# Mutating a minibinder against a Nocardia TY-Chap domain

The starting design is an 83-residue minibinder that lays a long helix across its target, with a few strands making contact alongside. The target is a TY-Chap N-terminal domain-containing protein from Nocardia, possibly just one domain of it.

Target sequence: MAELPSRATLIIAAPGNRYVQFQQFDIKLSAELTGNYYLTEPISDDAAQRLSDLGWNAPVLQREIENWRRSLLWPIPHSALVDLARSVAIGLHDALGVGSPEELRATGWTEASGDLDLSVLGSMARRGGG

Starting binder: EEEPGNGIYVSIVYDPNGDEYFVVYEEEVNERGEDVLVAVAAFRARDLTEEQQESLLRKMDEGQRRTQRIFLRILRRIIRRLL

Backbone model:
């Protein structure tokens, strides 16, 4: 069992359960955007089509899959990281209605150490403690 | 800031019998100028010494941590541009 690499989780969230979650696994980096199950008001059909066009797999509630999902197989080329980051930002803005980076707060942890270094994210990481 | 990495990444794969392999990749630029990862070696874990396996696992972890840092930098830049 290959448990030596740290399994990291990162959540970037705005009020109203509007979030993206990333999880690092041995063979992939997974990403999830909030699905309608967790939202007070569902996203529009146009927004859902937008997410699908960006490569997000839609929720499947009968299989208890509540969020939009993408994953990238490890190892990950730089262009795939850029594409995922763009699709996340567009998803947060165009589908989930996040209007400003100031709405976002980042938290994260690893199974090995308990803390993930989020300093690269700047103010999103520091708002909690100052 | 985008920097080229050290160009080497390690993954673990399993064959249909459950045997563990380490695959080593190098980062290269193809004819179109695109960054691609090319598998350059594969080692069956059972054929390696414990020391060799630990070295490859450390390289995999180092690559994943570097990728995480690069991704966060990219993500911050893109979020600030698009939101």
């Amino acid at each position: 069992m290959a448990e030596l690499p740290s399994r990291a989780t990162l959540i970037i969230a705005a009020p109203g359960n509007r979030y993206v979650q990333f999880q690092q696994f041995d063979i992939k980096l997974s990403a999830e955007l909030t699905g309608n199950y967790y939202l007070t008001e569902p996203i529009s059909d146009d927004a859902a089509q937008r997410l699908s066009d960006l490569g997000w797999n839609a929720p499947v509630l009968q299989r208890e899959i509540e969020n939009w999902r993408r994953s990238l197989l490890w190892p990950i080329p730089h262009s795939a990281l850029v594409d995922l980051a763009r699709s996340v930002a567009i998803g947060l803005h165009d589908a989930l209605g996040v209007g400003s980076p100031e709405e976002l707060r980042a938290t994260g942890w690893t199974e090995a150490s308990g803390d993930l270094d989020l300093s690269v994210l700047g103010s999103m990481a520091r708002r909690g403690g100052g | 800031e985008e920097e080229p990495g050290n160009g080497i990444y390690v993954s673990i794969v399993y064959d249909p019998n459950g045997d563990e392999y380490f695959v080593v990749y190098e980062e290269e630029v193809n004819e179109r100028g695109e960054d691609v990862l090319v598998a350059v070696a594969a080692f069956r874990a059972r054929d390696l010494t414990e020391e060799q396996q630990e070295s490859l696992l450390r390289k995999m972890d180092e690559g994943q941590r570097r990728t995480q840092r690069i991704f966060l930098r990219i993500l911050r830049r893109i979020i600030r541009r698009l939101l």

Every structure and binding outcome here comes from computational prediction, and none has been measured in the lab.

Along the binder's helix, Phe71 and Leu75 meet a hydrophobic patch around target Phe22 and Ala85, and Gln64 and Thr67 rest on target Trp74. The binder's strands cover the target loop from Trp74 to Pro77. Each mutant is built on and compared with the reference, meaning the best design so far.

## 1. L72R

The model predicts essentially unaltered binding for L72R. Binder Leu72 lies against target Val120 and Leu121. Arginine keeps Val120, reaches target Leu10 and Leu116, and hydrogen-bonds to the target backbone at Asp117. Its long aliphatic stem can plausibly stand in for leucine, but the mutation is not kept.

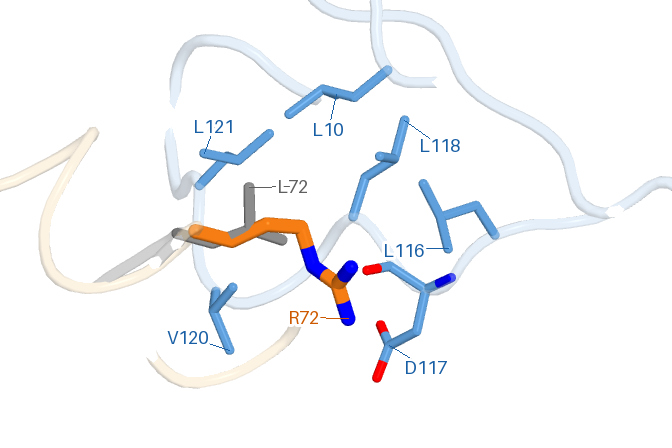
L72R beside target Leu10, Leu116, Asp117 and Val120, with the old side chain gray, the new one orange and target residues blue. Each close-up shows one of several predicted models, with close polar atoms joined by dashes; some don't hold up in repeat predictions, and the text doesn't count them.

## 2. Y25I/R69H/F71P/L83M

With Y25I/R69H/F71P/L83M, predicted binding comes out far weaker than for the reference, and the model cannot place the binder reliably. In the reference, binder Tyr25 touches target Pro75, Leu83 sits by target His93 and Pro101, and Arg69 has no consistent partner. F71P is the main suspect, though untested alone: it removes the ring lying on target Phe22, Leu81, Leu84 and Ala85 and puts a helix breaker in its place.

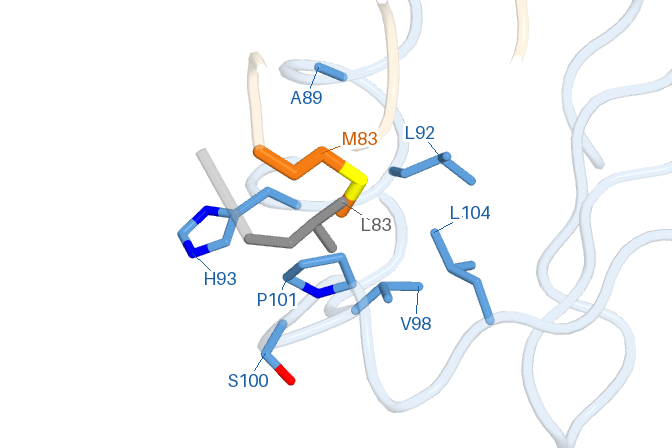
L83M with target His93, Val98, Ser100 and Pro101.

## 3. I78V

Set against the reference, I78V is predicted to be about equivalent. Valine touches target Ala85 and Arg86 just as isoleucine does, so the extra carbon seems dispensable. The reference keeps Ile78.

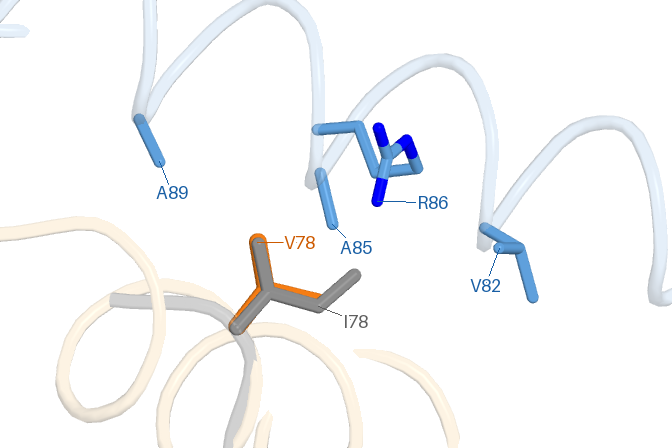
I78V with target Ala85 and Arg86.

## 4. M60R/D61E/Q64K/I79L

After M60R/D61E/Q64K/I79L, the binder is expected to bind much as before. Binder positions 60, 61 and 64 all leave target Pro5. Arg60 and Lys64 form salt bridges with target Asp26, while Glu61 loses the hydrogen bond to target Ser6 and brings its own negative charge close to Asp26. Leu79 trades target Pro101 for Ala89 and Met124. Gains and losses may cancel, and none of these mutations is kept.

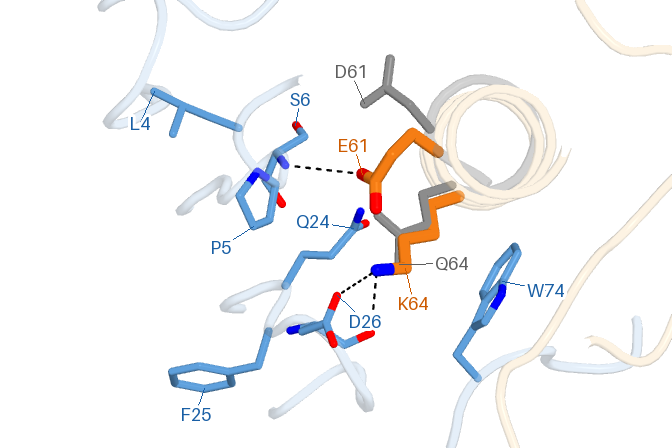
Q64K and D61E with target Pro5, Ser6, Asp26 and Trp74.

## 5. Y25I/G63F/R73W/R76Y

The prediction for Y25I/G63F/R73W/R76Y is severely impaired binding. Binder Ile25 and Tyr76 keep their target partners, Pro75 and Leu121, but Trp73 only grazes target Val120. Phe63 adds a ring against target Trp74 and Pro75, while binder Tyr9 loses both of those and Val10 loses its backbone hydrogen bond to Trp74. The ring may crowd the strand away, though no single mutation can be blamed.

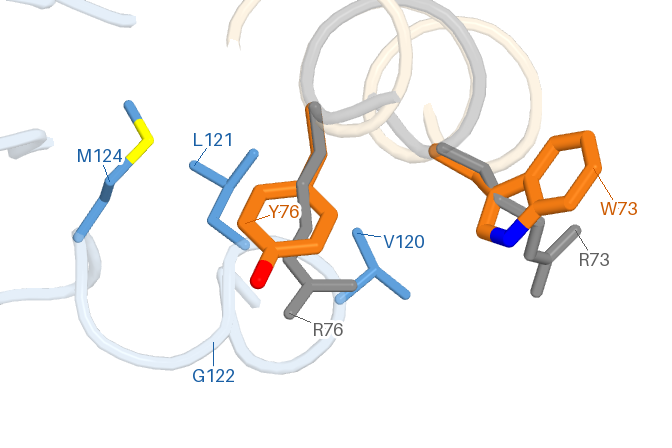
R76Y and R73W with target Val120 and Leu121.

## 6. T67M

With T67M, computed binding is weaker than for the reference. Methionine touches target Trp74 and Leu81, as threonine does. Elsewhere, binder Asp35 gains hydrogen bonds to target Ser79, but binder Leu75 loses target Val88. Perhaps the longer side chain nudges the helix out of its seat, so Thr67 stays.

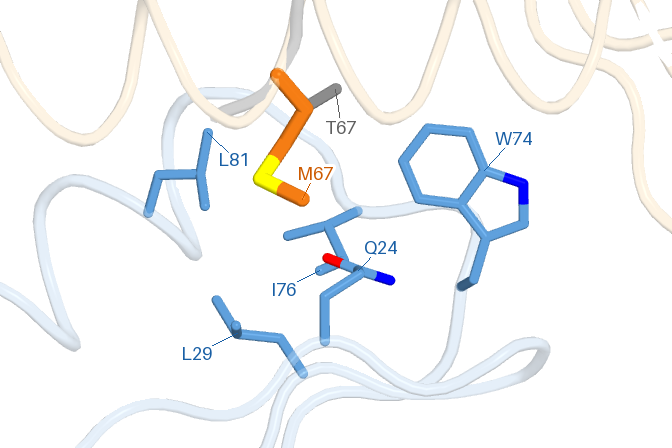
T67M with target Trp74 and Leu81.

## 7. E27Y/E34D/L37P/L72R

Compared with the reference, E27Y/E34D/L37P/L72R is predicted to bind better, and all four mutations carry forward. Two binder glutamates without regular partners give way to residues that engage. Tyr27 lies on target Ile76 and hydrogen-bonds to its backbone, and Asp34 hydrogen-bonds to the side chain and backbone of target Ser79, a good match for a short carboxylate.

Binder Pro37 keeps target Pro75 and Pro77 but gives up Ile76, and binder Asp35 gains a backbone-to-backbone hydrogen bond with target His78. Arg72 again reaches the target's Asp117 backbone. Since L72R alone was neutral, the strand mutations probably matter, but their shares cannot be separated.

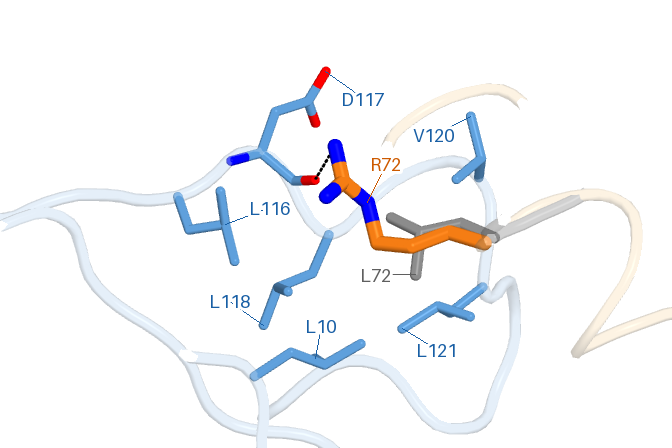
L72R with target Leu10, Leu116, Asp117, Val120 and Leu121.

## 8. Y27W/D61S/Q64W/R69M

After Y27W/D61S/Q64W/R69M, the binder is expected to bind more loosely, so the reference stands. Binder Trp27 and Trp64 cover more surface but lose the hydrogen bonds to the target backbone at Ile76 and Asp26, respectively. Ser61 drops the bonds to target Ser6, Met69 finds no lasting partner, and binder Asp34 lets go of target Ser79. The added packing apparently fails to pay for the lost polar contacts.

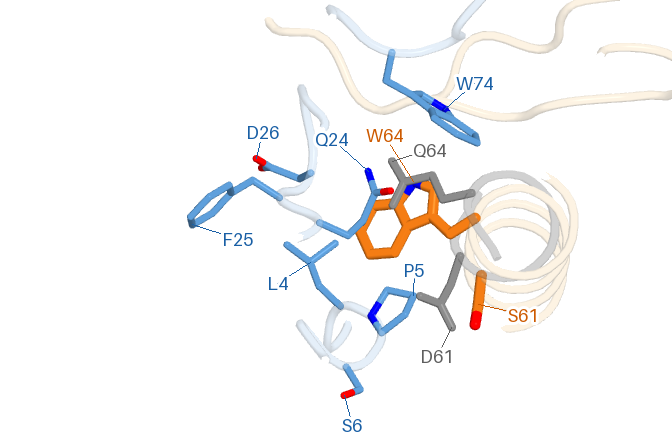
Q64W and D61S with target Pro5, Ser6, Gln24, Asp26 and Trp74.

## 9. S11A/Q64K/Q68L/I79L

The model gives roughly unchanged binding for S11A/Q64K/Q68L/I79L, and the set is not kept. Binder position 11 stays peripheral, and Lys64 hydrogen-bonds to the target backbone at Phe25 and Asp26. Leu68 exchanges a hydrogen bond with target Gln24 for packing on Leu29, Trp74 and Trp109, while Leu79 keeps target Leu104. Hydrogen bonds to target Ser6 also go, possibly offset by the new hydrophobic contacts.

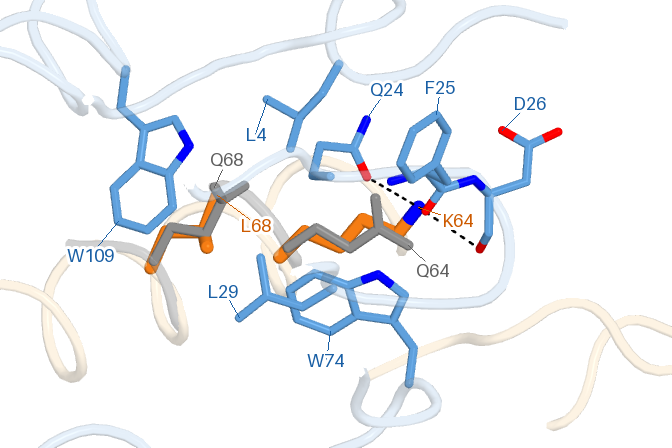
Q64K and Q68L with target Gln24, Asp26, Leu29, Trp74 and Trp109.

## 10. L75K

With L75K, predicted binding falls far below the reference, and no dependable bound arrangement emerges. Binder Leu75 nestles among target Ile12, Phe22, Ala85 and Val88. Lysine would bury a charge there with nothing to pair it, which probably explains the large loss.

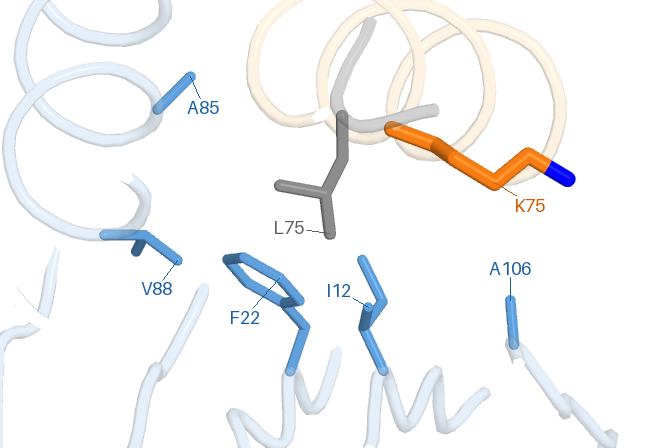
L75K with target Ile12, Phe22, Ala85 and Val88.

## 11. E54D/T67D/R69K/L75A

Relative to the reference, E54D/T67D/R69K/L75A is predicted to be far worse, with the binder's placement again uncertain. Binder Glu54 and Arg69 are edge residues, near target Met1 and Val120, and their replacements are conservative. More likely culprits are L75A, which would leave the hydrophobic pocket underfilled, and T67D, which would put a charge against target Trp74 and Leu81.

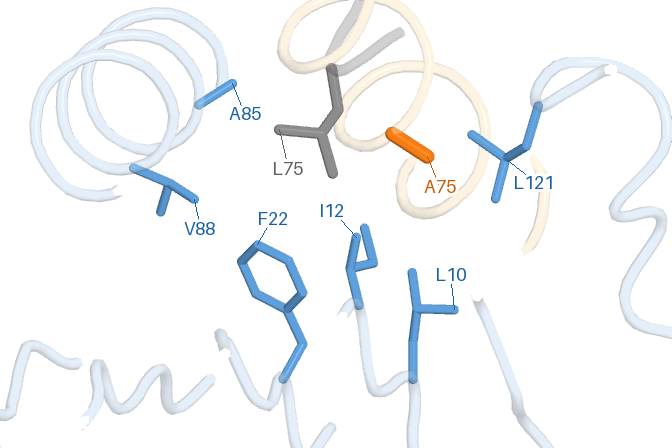
L75A with target Ile12, Phe22, Ala85 and Val88.

## 12. D35E

After D35E, the binder is predicted to bind more tightly, and this mutant becomes the reference. Binder Glu35 makes the same backbone-to-backbone hydrogen bond with target His78 as aspartate, and binder Asp61 slips off target Pro5. These contacts do not explain the gain.

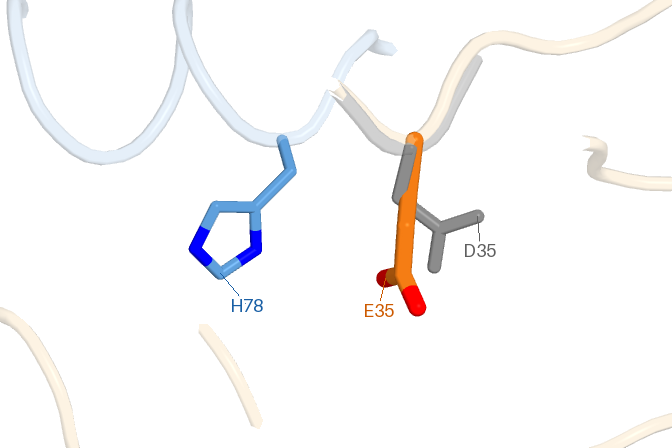
D35E with target His78.

## 13. R65Q

The model returns about the same binding for R65Q. Binder Gln65 still touches target Ser6 but lacks arginine's hydrogen bond to it, suggesting that this bond contributes little. The mutation is not adopted.

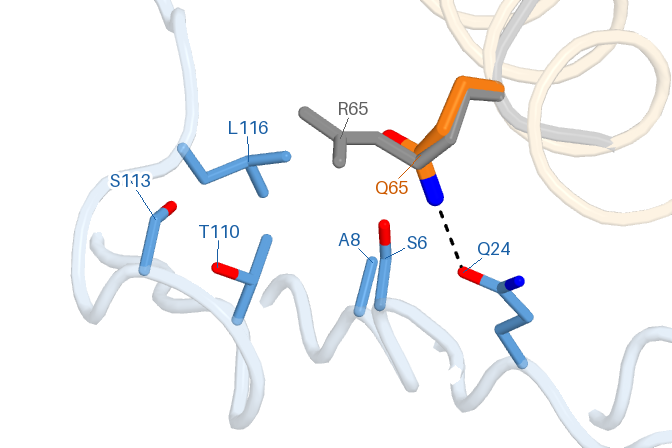
R65Q with target Ser6 and nearby Ala8 and Gln24.

## 14. Q64K

With Q64K alone, modelled binding is weaker than for the reference. Binder Gln64 now hydrogen-bonds to both target Gln24 and the Asp26 backbone while resting on Trp74. Lysine keeps the packing and bonds to the target's Phe25 and Asp26 backbone, but loses the bond to Gln24.

Mutants 4 and 9 carried Q64K without a net loss. Their references lacked that particular bond, so there may have been less to lose, or the accompanying mutations may have compensated.

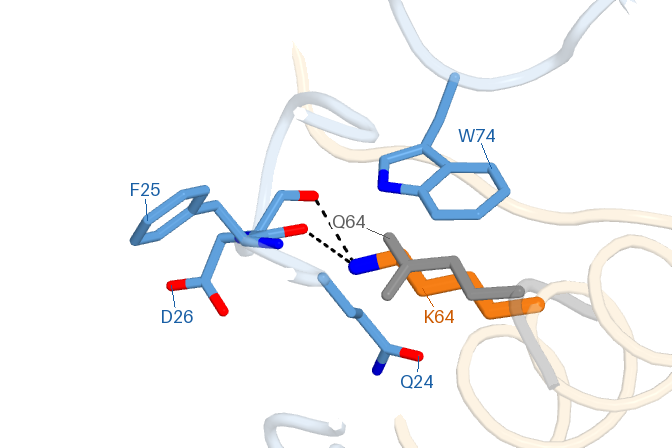
Q64K with target Gln24, Phe25, Asp26 and Trp74.

## 15. Q64A

Against the reference, Q64A is predicted to be far worse. Alanine still touches target Gln24 and Trp74, but the position's hydrogen bonds vanish, and binder Gln68 loses its own bond to Gln24. Gln64 appears to support a small polar network as well as filling space.

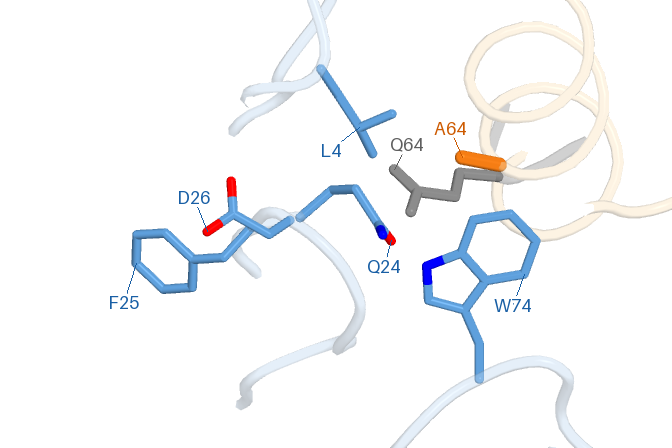
Q64A with target Gln24, Asp26 and Trp74.

## 16. Q64M

After Q64M, the binder is expected to hold more loosely. Methionine is close to glutamine in size and lies against target Gln24, Asp26 and Trp74 without hydrogen-bonding. The loss is milder than with alanine, suggesting that both bulk and the amide count. Gln64 stays.

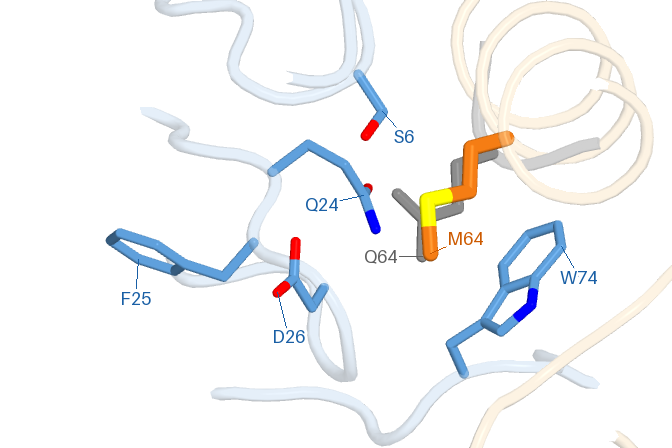
Q64M with target Gln24, Asp26 and Trp74.

## 17. I70F

The model predicts impaired binding for I70F, which is not kept. Binder Ile70 only brushes target Leu81, whereas phenylalanine presses on both Leu81 and His78. Meanwhile, binder Tyr27 loses its packing on target Ile76, Thr67 leaves target Leu81, and Arg72 loses its bond to target Asp117. The ring may act as a wedge that shifts established contacts.

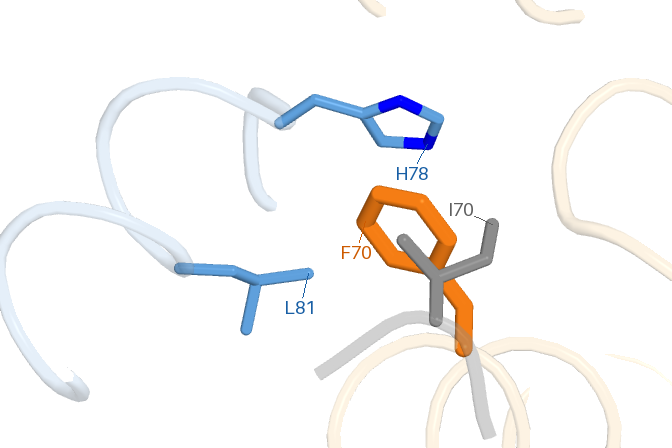
I70F with target His78 and Leu81.

## 18. R58E

With R58E, predicted binding is about equal to the reference, which stays as it is. Either side chain at binder position 58 touches target Leu4, so this contact probably depends on the aliphatic stem more than the charge.

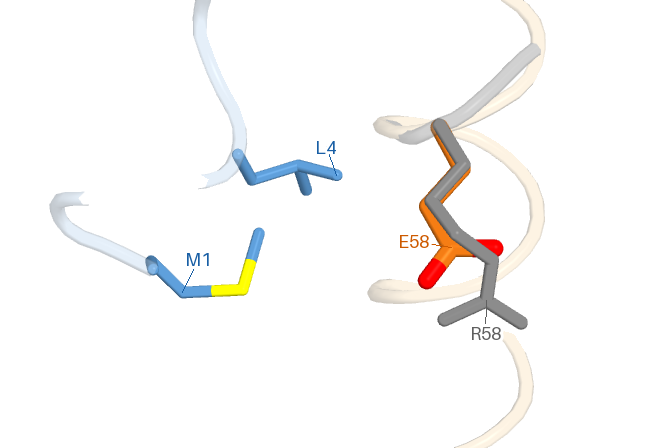
R58E with target Met1 and Leu4.

## 19. R65D

Next to the reference, R65D is computed to be about equivalent and is not kept. Binder Asp65 has no persistent contact with target Ser6 or any other target residue, and binder Arg76 loses target Gly122. Together with R65Q, this suggests that position 65 adds little.

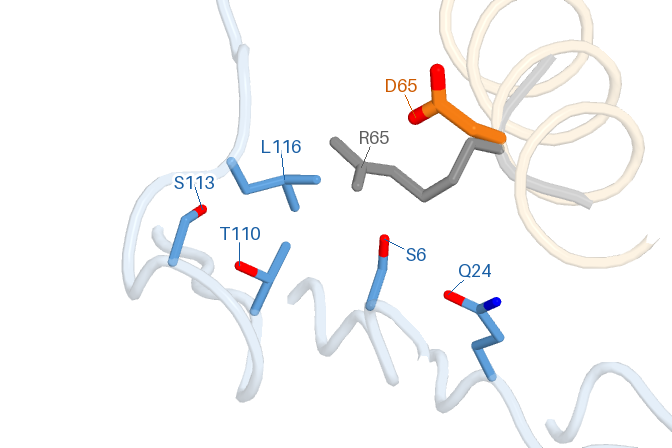
R65D with target Ser6 and nearby Gln24 and Thr110.

## The resulting design and what the target wants

The best design is mutant 12, which carries E27Y/E34D/D35E/L37P/L72R. It is predicted to bind better than the start, with a confidently modelled interface.

Final binder: EEEPGNGIYVSIVYDPNGDEYFVVYEYEVNERGDEVPVAVAAFRARDLTEEQQESLLRKMDEGQRRTQRIFRRILRRIIRRLL

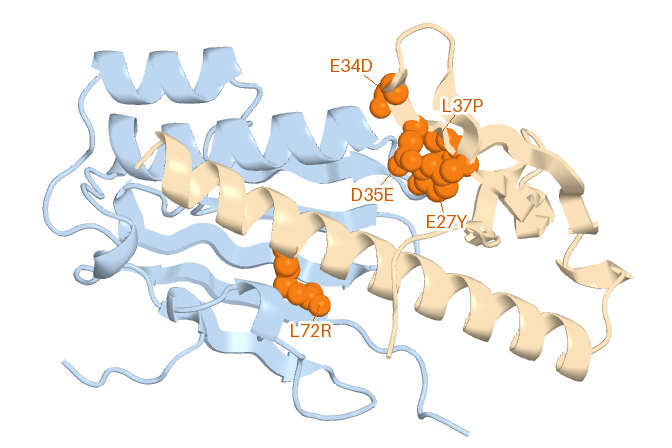
The final complex, with the target pale blue, the binder pale orange and side chains that differ from the start as orange spheres.

The predictions favor a hydrophobic helix face over target Ile12, Phe22, Leu81, Ala85 and Val88, with leucine at binder position 75 and probably an intact Phe71, although that residue was only changed in combination. At binder position 64 they favor glutamine, which bonds to target Gln24 and Asp26 while covering Trp74. Lysine, methionine and especially alanine are poorer there.

Along the target stretch from Pro75 to Ser79, they favor binder Tyr27, Asp34 and Pro37, which arrived as a group with Arg72, and they prefer Glu35 to aspartate. Binder positions 58 and 65 tolerate charge reversal, and position 78 accepts valine.

The changes to avoid, by these predictions, are a charge in the Leu75 pocket, probably a proline in the middle of the binder's helix, and larger side chains such as Met67 or Phe70, which appear to disturb contacts the binder already has.